Biochemist: The target is the urease accessory protein UreF: MTADLLLMQVTDSTFPIGAYAHSFGLETYVTCGVVADESSAERYVRRQLAGPLTYTELLGMRLAFERAGNSDVPGVLGLEATIAAHRVPCELREASQRLAARFCRMVPELLGESAAKRFARYADAGGVHAVNVAYGVFAQVAGIPLEDLLRRYLYTQVSAMVTTCVKAVPLSQTAGQRILRQSYESQQDAVARALAASEGDLCRSFPGFDIRSIEHETLYTRLYMS

The starting minibinder is: GPTLEDELFDLISLVAQNIKMAIALKDEEIKKDLQKISKVKSNKKKVKLLKEVIEKFAKKHPEDKEAIEYLRKLYKVFKEKHPDV

A model of the two together, with the target as the first chain:
Amino acid sequence: MTADLLLMQVTDSTFPIGAYAHSFGLETYVTCGVVADESSAERYVRRQLAGPLTYTELLGMRLAFERAGNSDVPGVLGLEATIAAHRVPCELREASQRLAARFCRMVPELLGESAAKRFARYADAGGVHAVNVAYGVFAQVAGIPLEDLLRRYLYTQVSAMVTTCVKAVPLSQTAGQRILRQSYESQQDAVARALAASEGDLCRSFPGFDIRSIEHETLYTRLYMS
Amino acid sequence: GPTLEDELFDLISLVAQNIKMAIALKDEEIKKDLQKISKVKSNKKKVKLLKEVIEKFAKKHPEDKEAIEYLRKLYKVFKEKHPDV
């Protein structure tokens, strides 16, 4: 009961940590014509659900939740290092890190003393955090069920992507609602895949070809050359 | 798994994002070339135009060596999987 409301609160569009980072990548896709109409916006949402939303966002969140449950803070920080090495482009990585910092400052205010202390072991450890990992740790210490977390977080991400498409393409409000409604089955599939995935699937960008080694190489270059 | 059209959409998306990241100044010619790809219906022609965009980017922005290498590797991996397009 309380866990449901807490989950709704921290995933609500008005939760004061800022907008999630996908808008930076999406505006590029609109500008370059990759996303240009309702059909291509629907395809963009579906492709994000098939790859990055499943294997970086949800799988990273699941692994963070599980490792937090084992009191494995070094393992949680290791996830963040892996995700940072694979999160492309750097604007998305930096946006995730800023959201994580705001999230980590805010959510102890929503926790009881014991849970807040457990969350602080993670939040105060290491350098920079990733927002999906922070949500995973938070949900574990708050007693939010993992599957509820994944479903609600994912819905919020897709809804934000649709809102950006409505503004940026532009699309009608009705077209946006069609895309969101059409995504439900893909969202359910993404949650199921993230729950079934192995740790070796982490940061798989797109299921059609595996470019993780290429992305890791490029991330190093972008950190030192951009 | 994903269709050829889905994988090509993914490739074009990655190319577009990485070209924007690498460009310090907006390049309207490259942007228009990317927009043109979305209007073409033939997958084979899309792949040809995408290769041309990557190589035009390499010629116009040779200082972005690592971005050029990344984009060429993306294309190579896709072509190895789909040699007929």

Structural biologist: Every structure and binding effect here is computed rather than measured in a laboratory.

Biochemist: Round one puts E7Y+S13G+Q17L into the binder's first helix. E7 rests against target G208 and F209, S13 against Y29, and Q17 against Y29 and P89. Is the set worth keeping?

Structural biologist: Yes, predicted binding improves, making this the parent sequence. Y7 and G13 only graze the target, while L17 settles against target G25, T28 and Y29. Leucine may suit that partly aromatic surface better than polar glutamine, though the three substitutions share the credit.

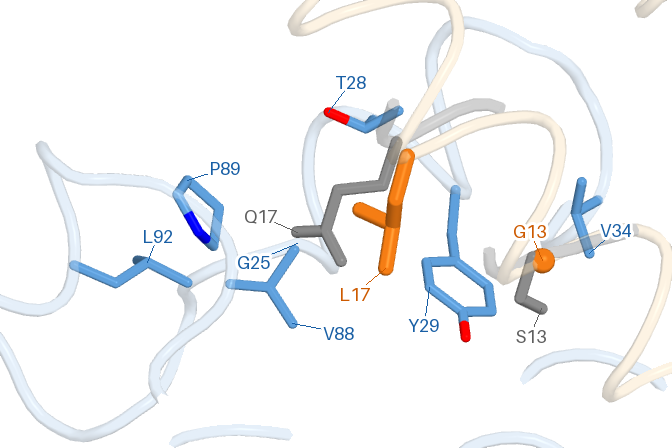
Q17L and S13G near target G25, T28, Y29 and V34, with old side chains gray, new ones orange and target residues blue. Here and below, any dashes link polar atoms that lie close in one sampled model; the discussion ignores those that don't recur across predictions.

Biochemist: Binder K20 leans on target T28. What is the expected outcome of K20D?

Structural biologist: Probably much improved binding, so it joins the parent sequence. D20 keeps the contact and adds a hydrogen bond to T28. A short carboxylate plausibly meets the threonine more readily than a long, flexible lysine.

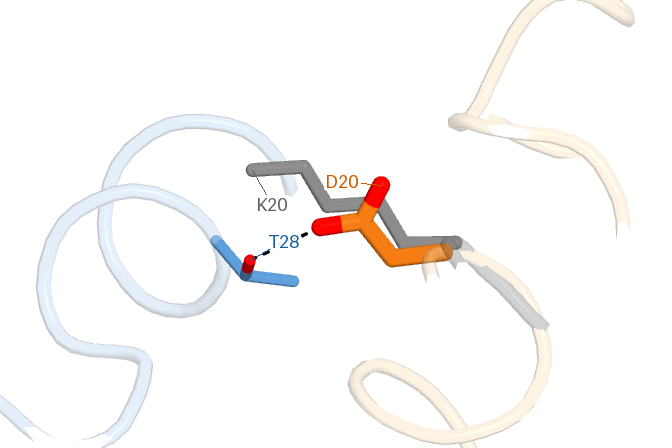
K20D beside target T28.

Biochemist: Next is F9Y+D10E+D20S. Binder F9 lies among target Y29, V34, R43, Y44 and R47; D10 forms a salt bridge with target R47 and touches F206 and F209; D20 bonds to target T28. Does this sacrifice binding strength?

Structural biologist: Yes, predicted strength falls sharply. No reliable binding arrangement emerges, so contacts cannot identify the cause.

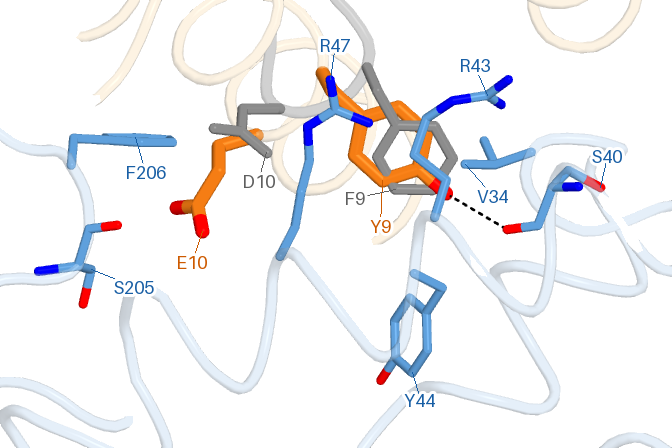
F9Y and D10E near target V34, R43, Y44, R47 and F206.

Biochemist: Binder G13 grazes target Y29 and V34, L17 meets G25, T28 and Y29, and binder Y70, in helix four, touches target I211 and E215. Would G13W+L17H+Y70I bind better or worse than the parent sequence?

Structural biologist: Worse, by prediction. W13 spreads from target Y29 to F206, H17 hydrogen-bonds to Y29 and R87's backbone, and I70 meets R87 and I214. But the binder shifts and its D20 loses the hydrogen bond, perhaps because tryptophan needs too much room.

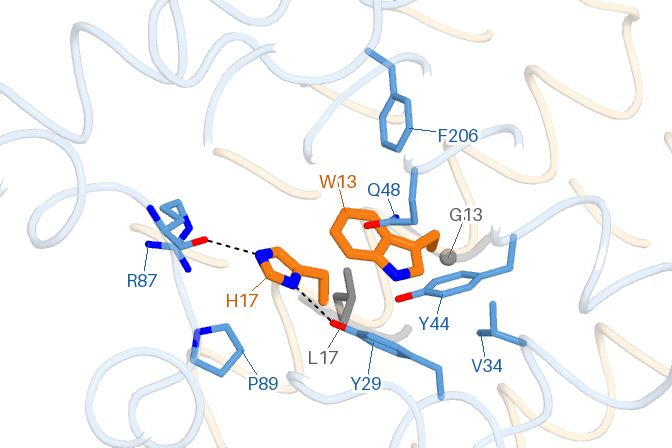
L17H and G13W near target Y29, V34, Y44, R87 and F206.

Biochemist: Binder L34, in helix two, touches target C32; in helix four, L74 brushes target F209 and I211, and F78 rests on F209. Would L34Q+L74Q+F78Y bind weaker or stronger?

Structural biologist: Much weaker, the modelling suggests. Q34 still reaches target C32, but Q74 and Y78 make no lasting contact, and the binder moves. Added polarity may disrupt hydrophobic packing, at the interface or within the binder.

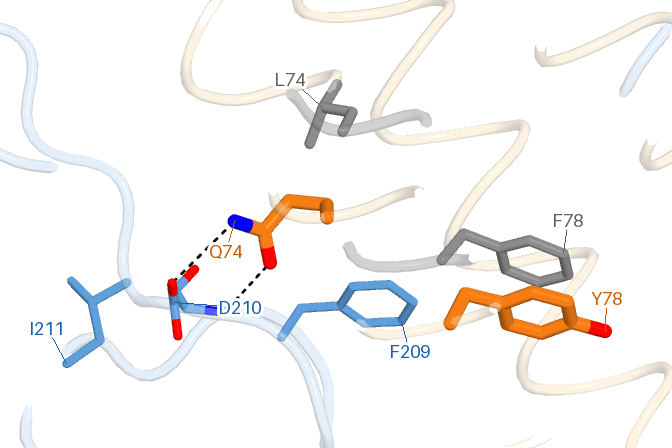
L74Q and F78Y near target F209, D210 and I211.

Biochemist: Binder D10 pairs with target R47, L14 lies on target F206 and F209, and M21 skims target C90. Would D10R+L14F+M21A be worth adopting?

Structural biologist: No, predicted binding declines steeply. The binder repositions, with F14 against target P207, R222 and L223, and A21 against P89. R10 hydrogen-bonds to target S226 but puts positive charge beside R47, so repulsion replacing attraction is a likely contributor.

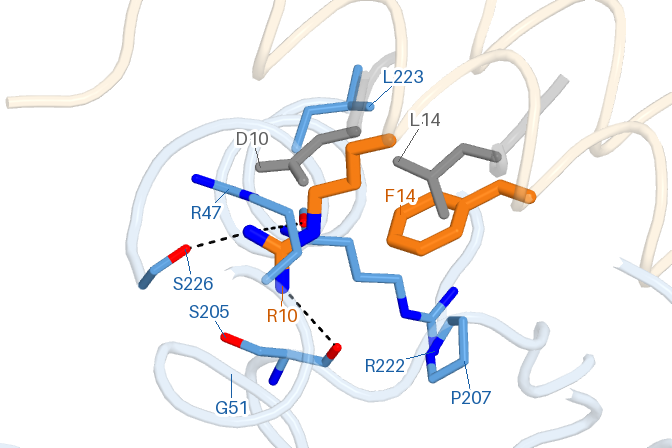
D10R and L14F near target R47, P207, R222, L223 and S226.

Biochemist: Binder K73, in helix four, touches target E215. What should we expect from K73Y?

Structural biologist: Probably unchanged binding, so the parent sequence stands. The ring lies against target I211 and I214, apparently trading one modest contact for another.

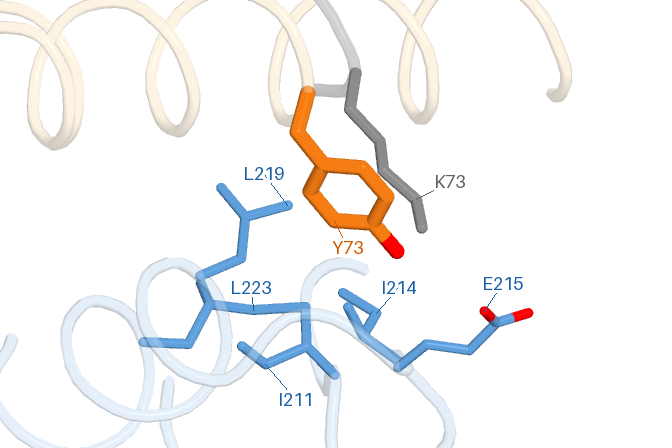
K73Y near target I211, I214 and E215.

Biochemist: Does K73E, reversing that lysine's charge beside target E215, sacrifice strength?

Structural biologist: No, predicted strength is preserved, though the parent sequence keeps K73. E73 touches target I211 instead. With positive, negative and aromatic side chains faring alike, this position seems permissive.

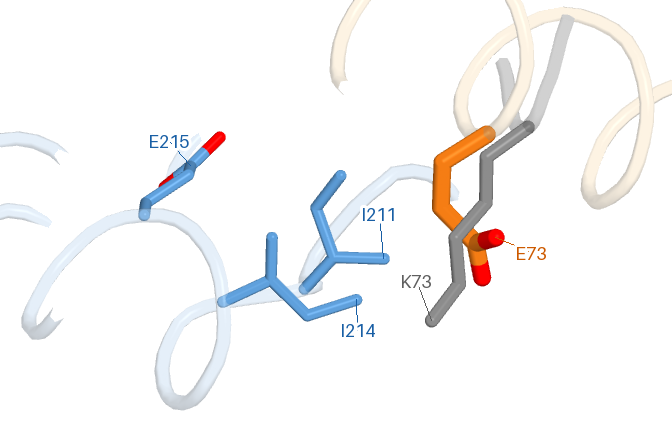
K73E near target I211, I214 and E215.

Biochemist: Binder L14 contacts target F206 and F209, A16 faces target C32, and K31, in helix two, touches target T31. Is L14R+A16M+K31R better or worse?

Structural biologist: Far worse in the prediction. R14 hydrogen-bonds to target S205, M16 reaches C32 and V34, and R31 hardly meets T31. The binder shifts, breaking its D6 salt bridges to target R43 and R46. Charge beside the phenylalanines or extra bulk at 16 could be responsible.

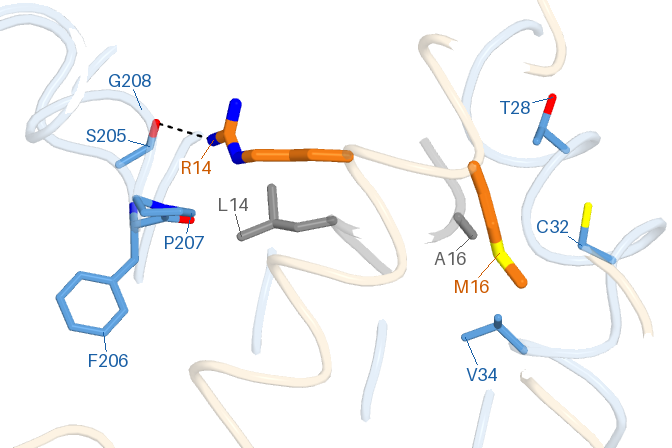
L14R and A16M near target C32, V34, S205 and F206.

Biochemist: Binder L25, in a loop, sits against target T31 and C32. Is L25M weaker or stronger?

Structural biologist: Probably neither; predicted binding is roughly equal, and leucine stays. M25 retains the C32 contact, and a similarly sized hydrophobic side chain presumably does much the same job.

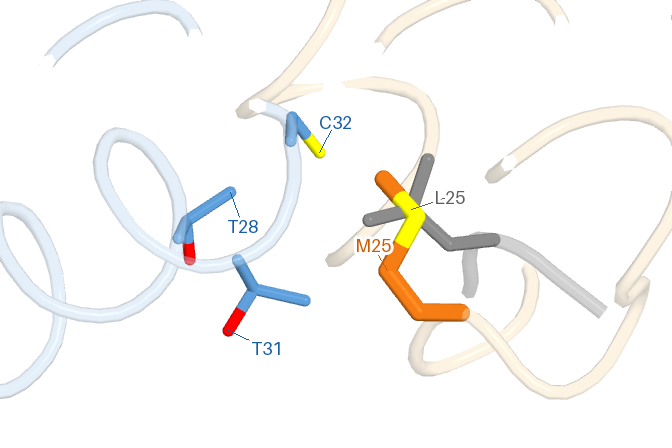
L25M near target T28, T31 and C32.

Biochemist: What about L14V alone, shortening the leucine on target F206 and F209? Is it worth keeping?

Structural biologist: Not especially; computed binding barely changes. V14 holds on to F206 without reaching F209, suggesting that a smaller hydrophobic residue suffices.

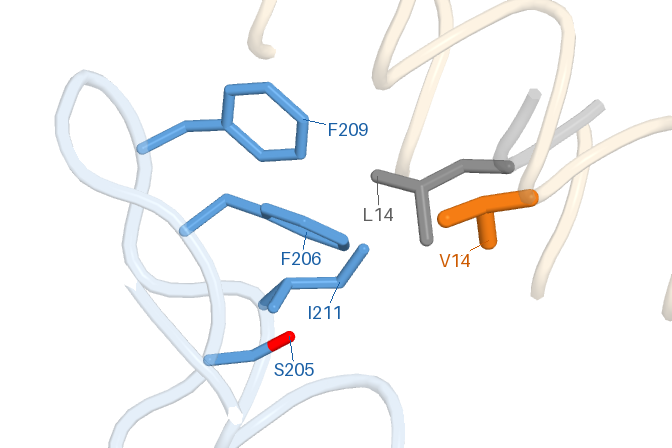
L14V near target F206 and F209.

Biochemist: Binder M21 skims target C90, K31 touches target T31, and I37, in helix two, has no consistent target contact. What is expected of M21K+K31I+I37V?

Structural biologist: Probably improved binding, and this becomes the parent sequence. K21 lies against target V88, I31 keeps the T31 contact, and V37 remains out of contact. Isoleucine may suit threonine's methyl group, but the contacts change little and no substitution is isolated.

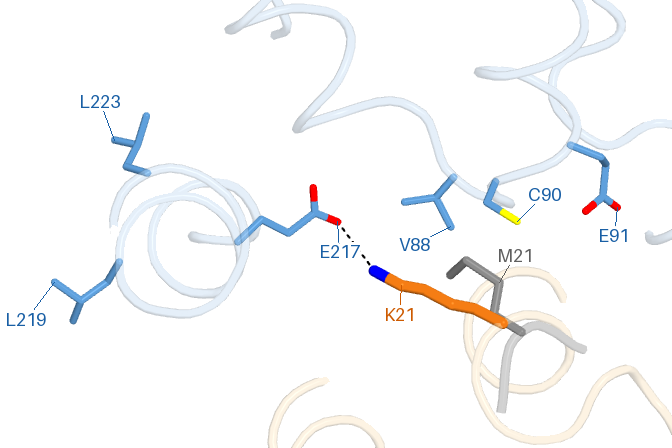
M21K near target V88, C90 and E91.

Biochemist: Binder E5 brushes target R43, L11 rests on target F209, and K21 on target V88. Does E5Y+L11Q+K21P cost binding strength?

Structural biologist: Yes, heavily by prediction, and no dependable complex emerges. Proline lacks the backbone NH for helical hydrogen bonding and may distort helix one, while glutamine offers less hydrophobic surface. Their effects cannot be separated.

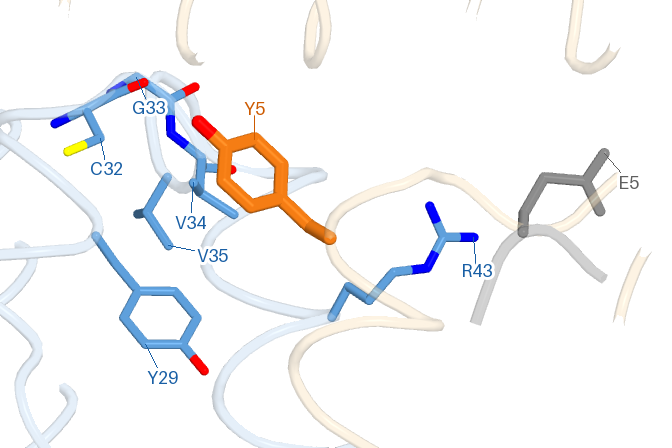
E5Y laid onto the parent sequence's pose, near target V34 and R43.

Biochemist: Now D10E alone, where aspartate pairs with target R47 and touches F206 and F209. Better or worse than the parent sequence?

Structural biologist: Predicted to be worse. E10 keeps all those contacts, yet binder I12, K21 and Y70 lose their packing against target V34, V88 and I211, respectively. The extra methylene may nudge the interface out of alignment, so length seems to matter alongside charge.

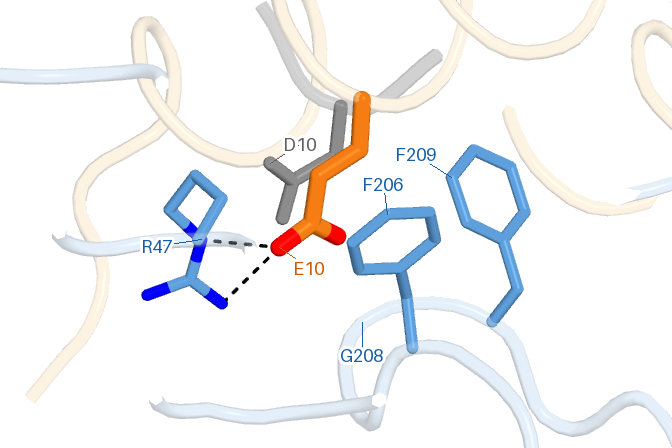
D10E near target R47, F206 and F209.

Biochemist: Binder D6 forms salt bridges with target R43 and R46, F9 nestles among target residues including Y29, V34 and Y44, and D10 pairs with target R47. Is D6G+F9A+D10F weaker or stronger?

Structural biologist: Much weaker, as modelled. G6 and A9 scarcely reach the target, F10 lies against target S205, F206 and I211, and the binder shifts. The new ring evidently cannot compensate for losing the salt bridges and F9's packing together.

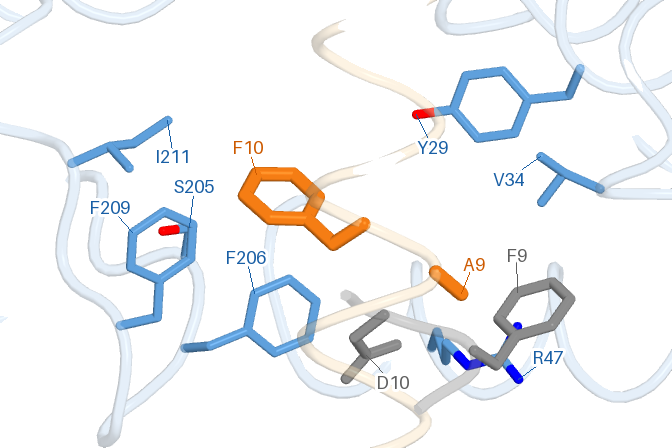
D10F and F9A near target Y29, V34, R47, F206 and I211.

Biochemist: Binder L11 rests on target F209. Would L11Y be worth adopting?

Structural biologist: No, predicted binding declines. Y11 still meets F209, and binder L74 and V77 join it, but binder P2, K21 and L25 lose contacts with target R47, V88 and C32, respectively. The larger ring may disturb the fit elsewhere.

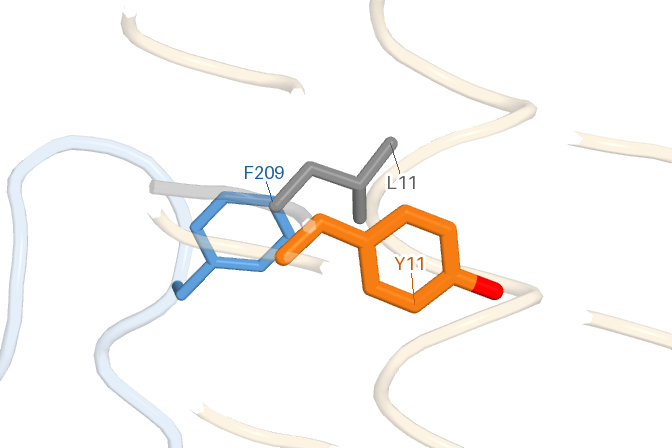
L11Y beside target F209.

Biochemist: Binder D6 pairs with target R43 and R46, Y7 grazes target P207 and F209, and L17 meets target G25, T28 and Y29. What is the expected outcome of D6Y+Y7F+L17P?

Structural biologist: Probably greatly diminished binding, with no trustworthy arrangement to inspect. Removing the acid and placing proline within helix one are both plausible causes.

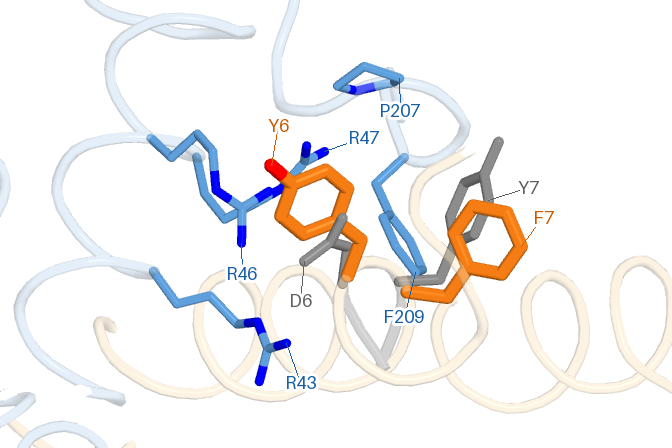
D6Y and Y7F laid onto the parent sequence's pose, near target R43, R46, R47, P207 and F209.

Biochemist: Which design comes out best overall?

Structural biologist: The round twelve design, carrying E7Y+S13G+Q17L+K20D+M21K+K31I+I37V, is predicted to bind far better than the start, with a confidently modelled interface: GPTLEDYLFDLIGLVALNIDKAIALKDEEIIKDLQKVSKVKSNKKKVKLLKEVIEKFAKKHPEDKEAIEYLRKLYKVFKEKHPDV

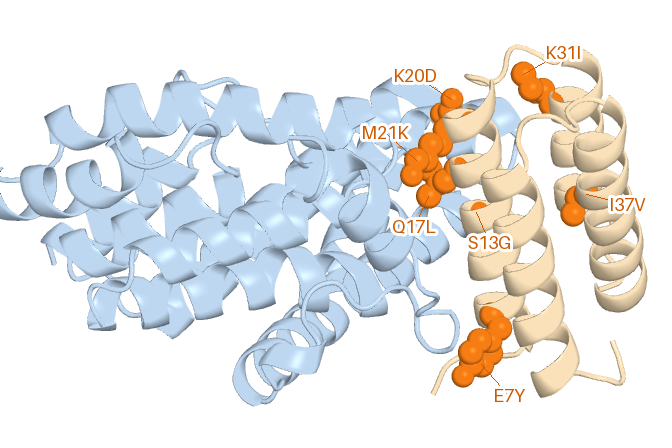
The final complex, with the target pale blue, the binder pale orange and side chains differing from the start as orange spheres.

Biochemist: So what does this target want from a binder?

Structural biologist: The predictions favor an intact first helix with aspartates at 6 and 10 facing target R43, R46 and R47, and another at 20 hydrogen-bonding to target T28. Single substitutions give the clearest support for D10 and D20.

They also favor hydrophobic packing: binder F9 near target Y29, V34 and Y44; L11 and F78 on target F209; leucine or valine at 14 on target F206; and L17 by target T28 and Y29. Binder L25, I31 and L34 cover target T31 and C32, while position 73 tolerates varied chemistry.

They disfavor glutamate at 10 and tyrosine at 11. On evidence from combined substitutions only, they also discourage helical prolines, removing the acids, bulk at 13 or 16, and polar replacements for the hydrophobic contacts.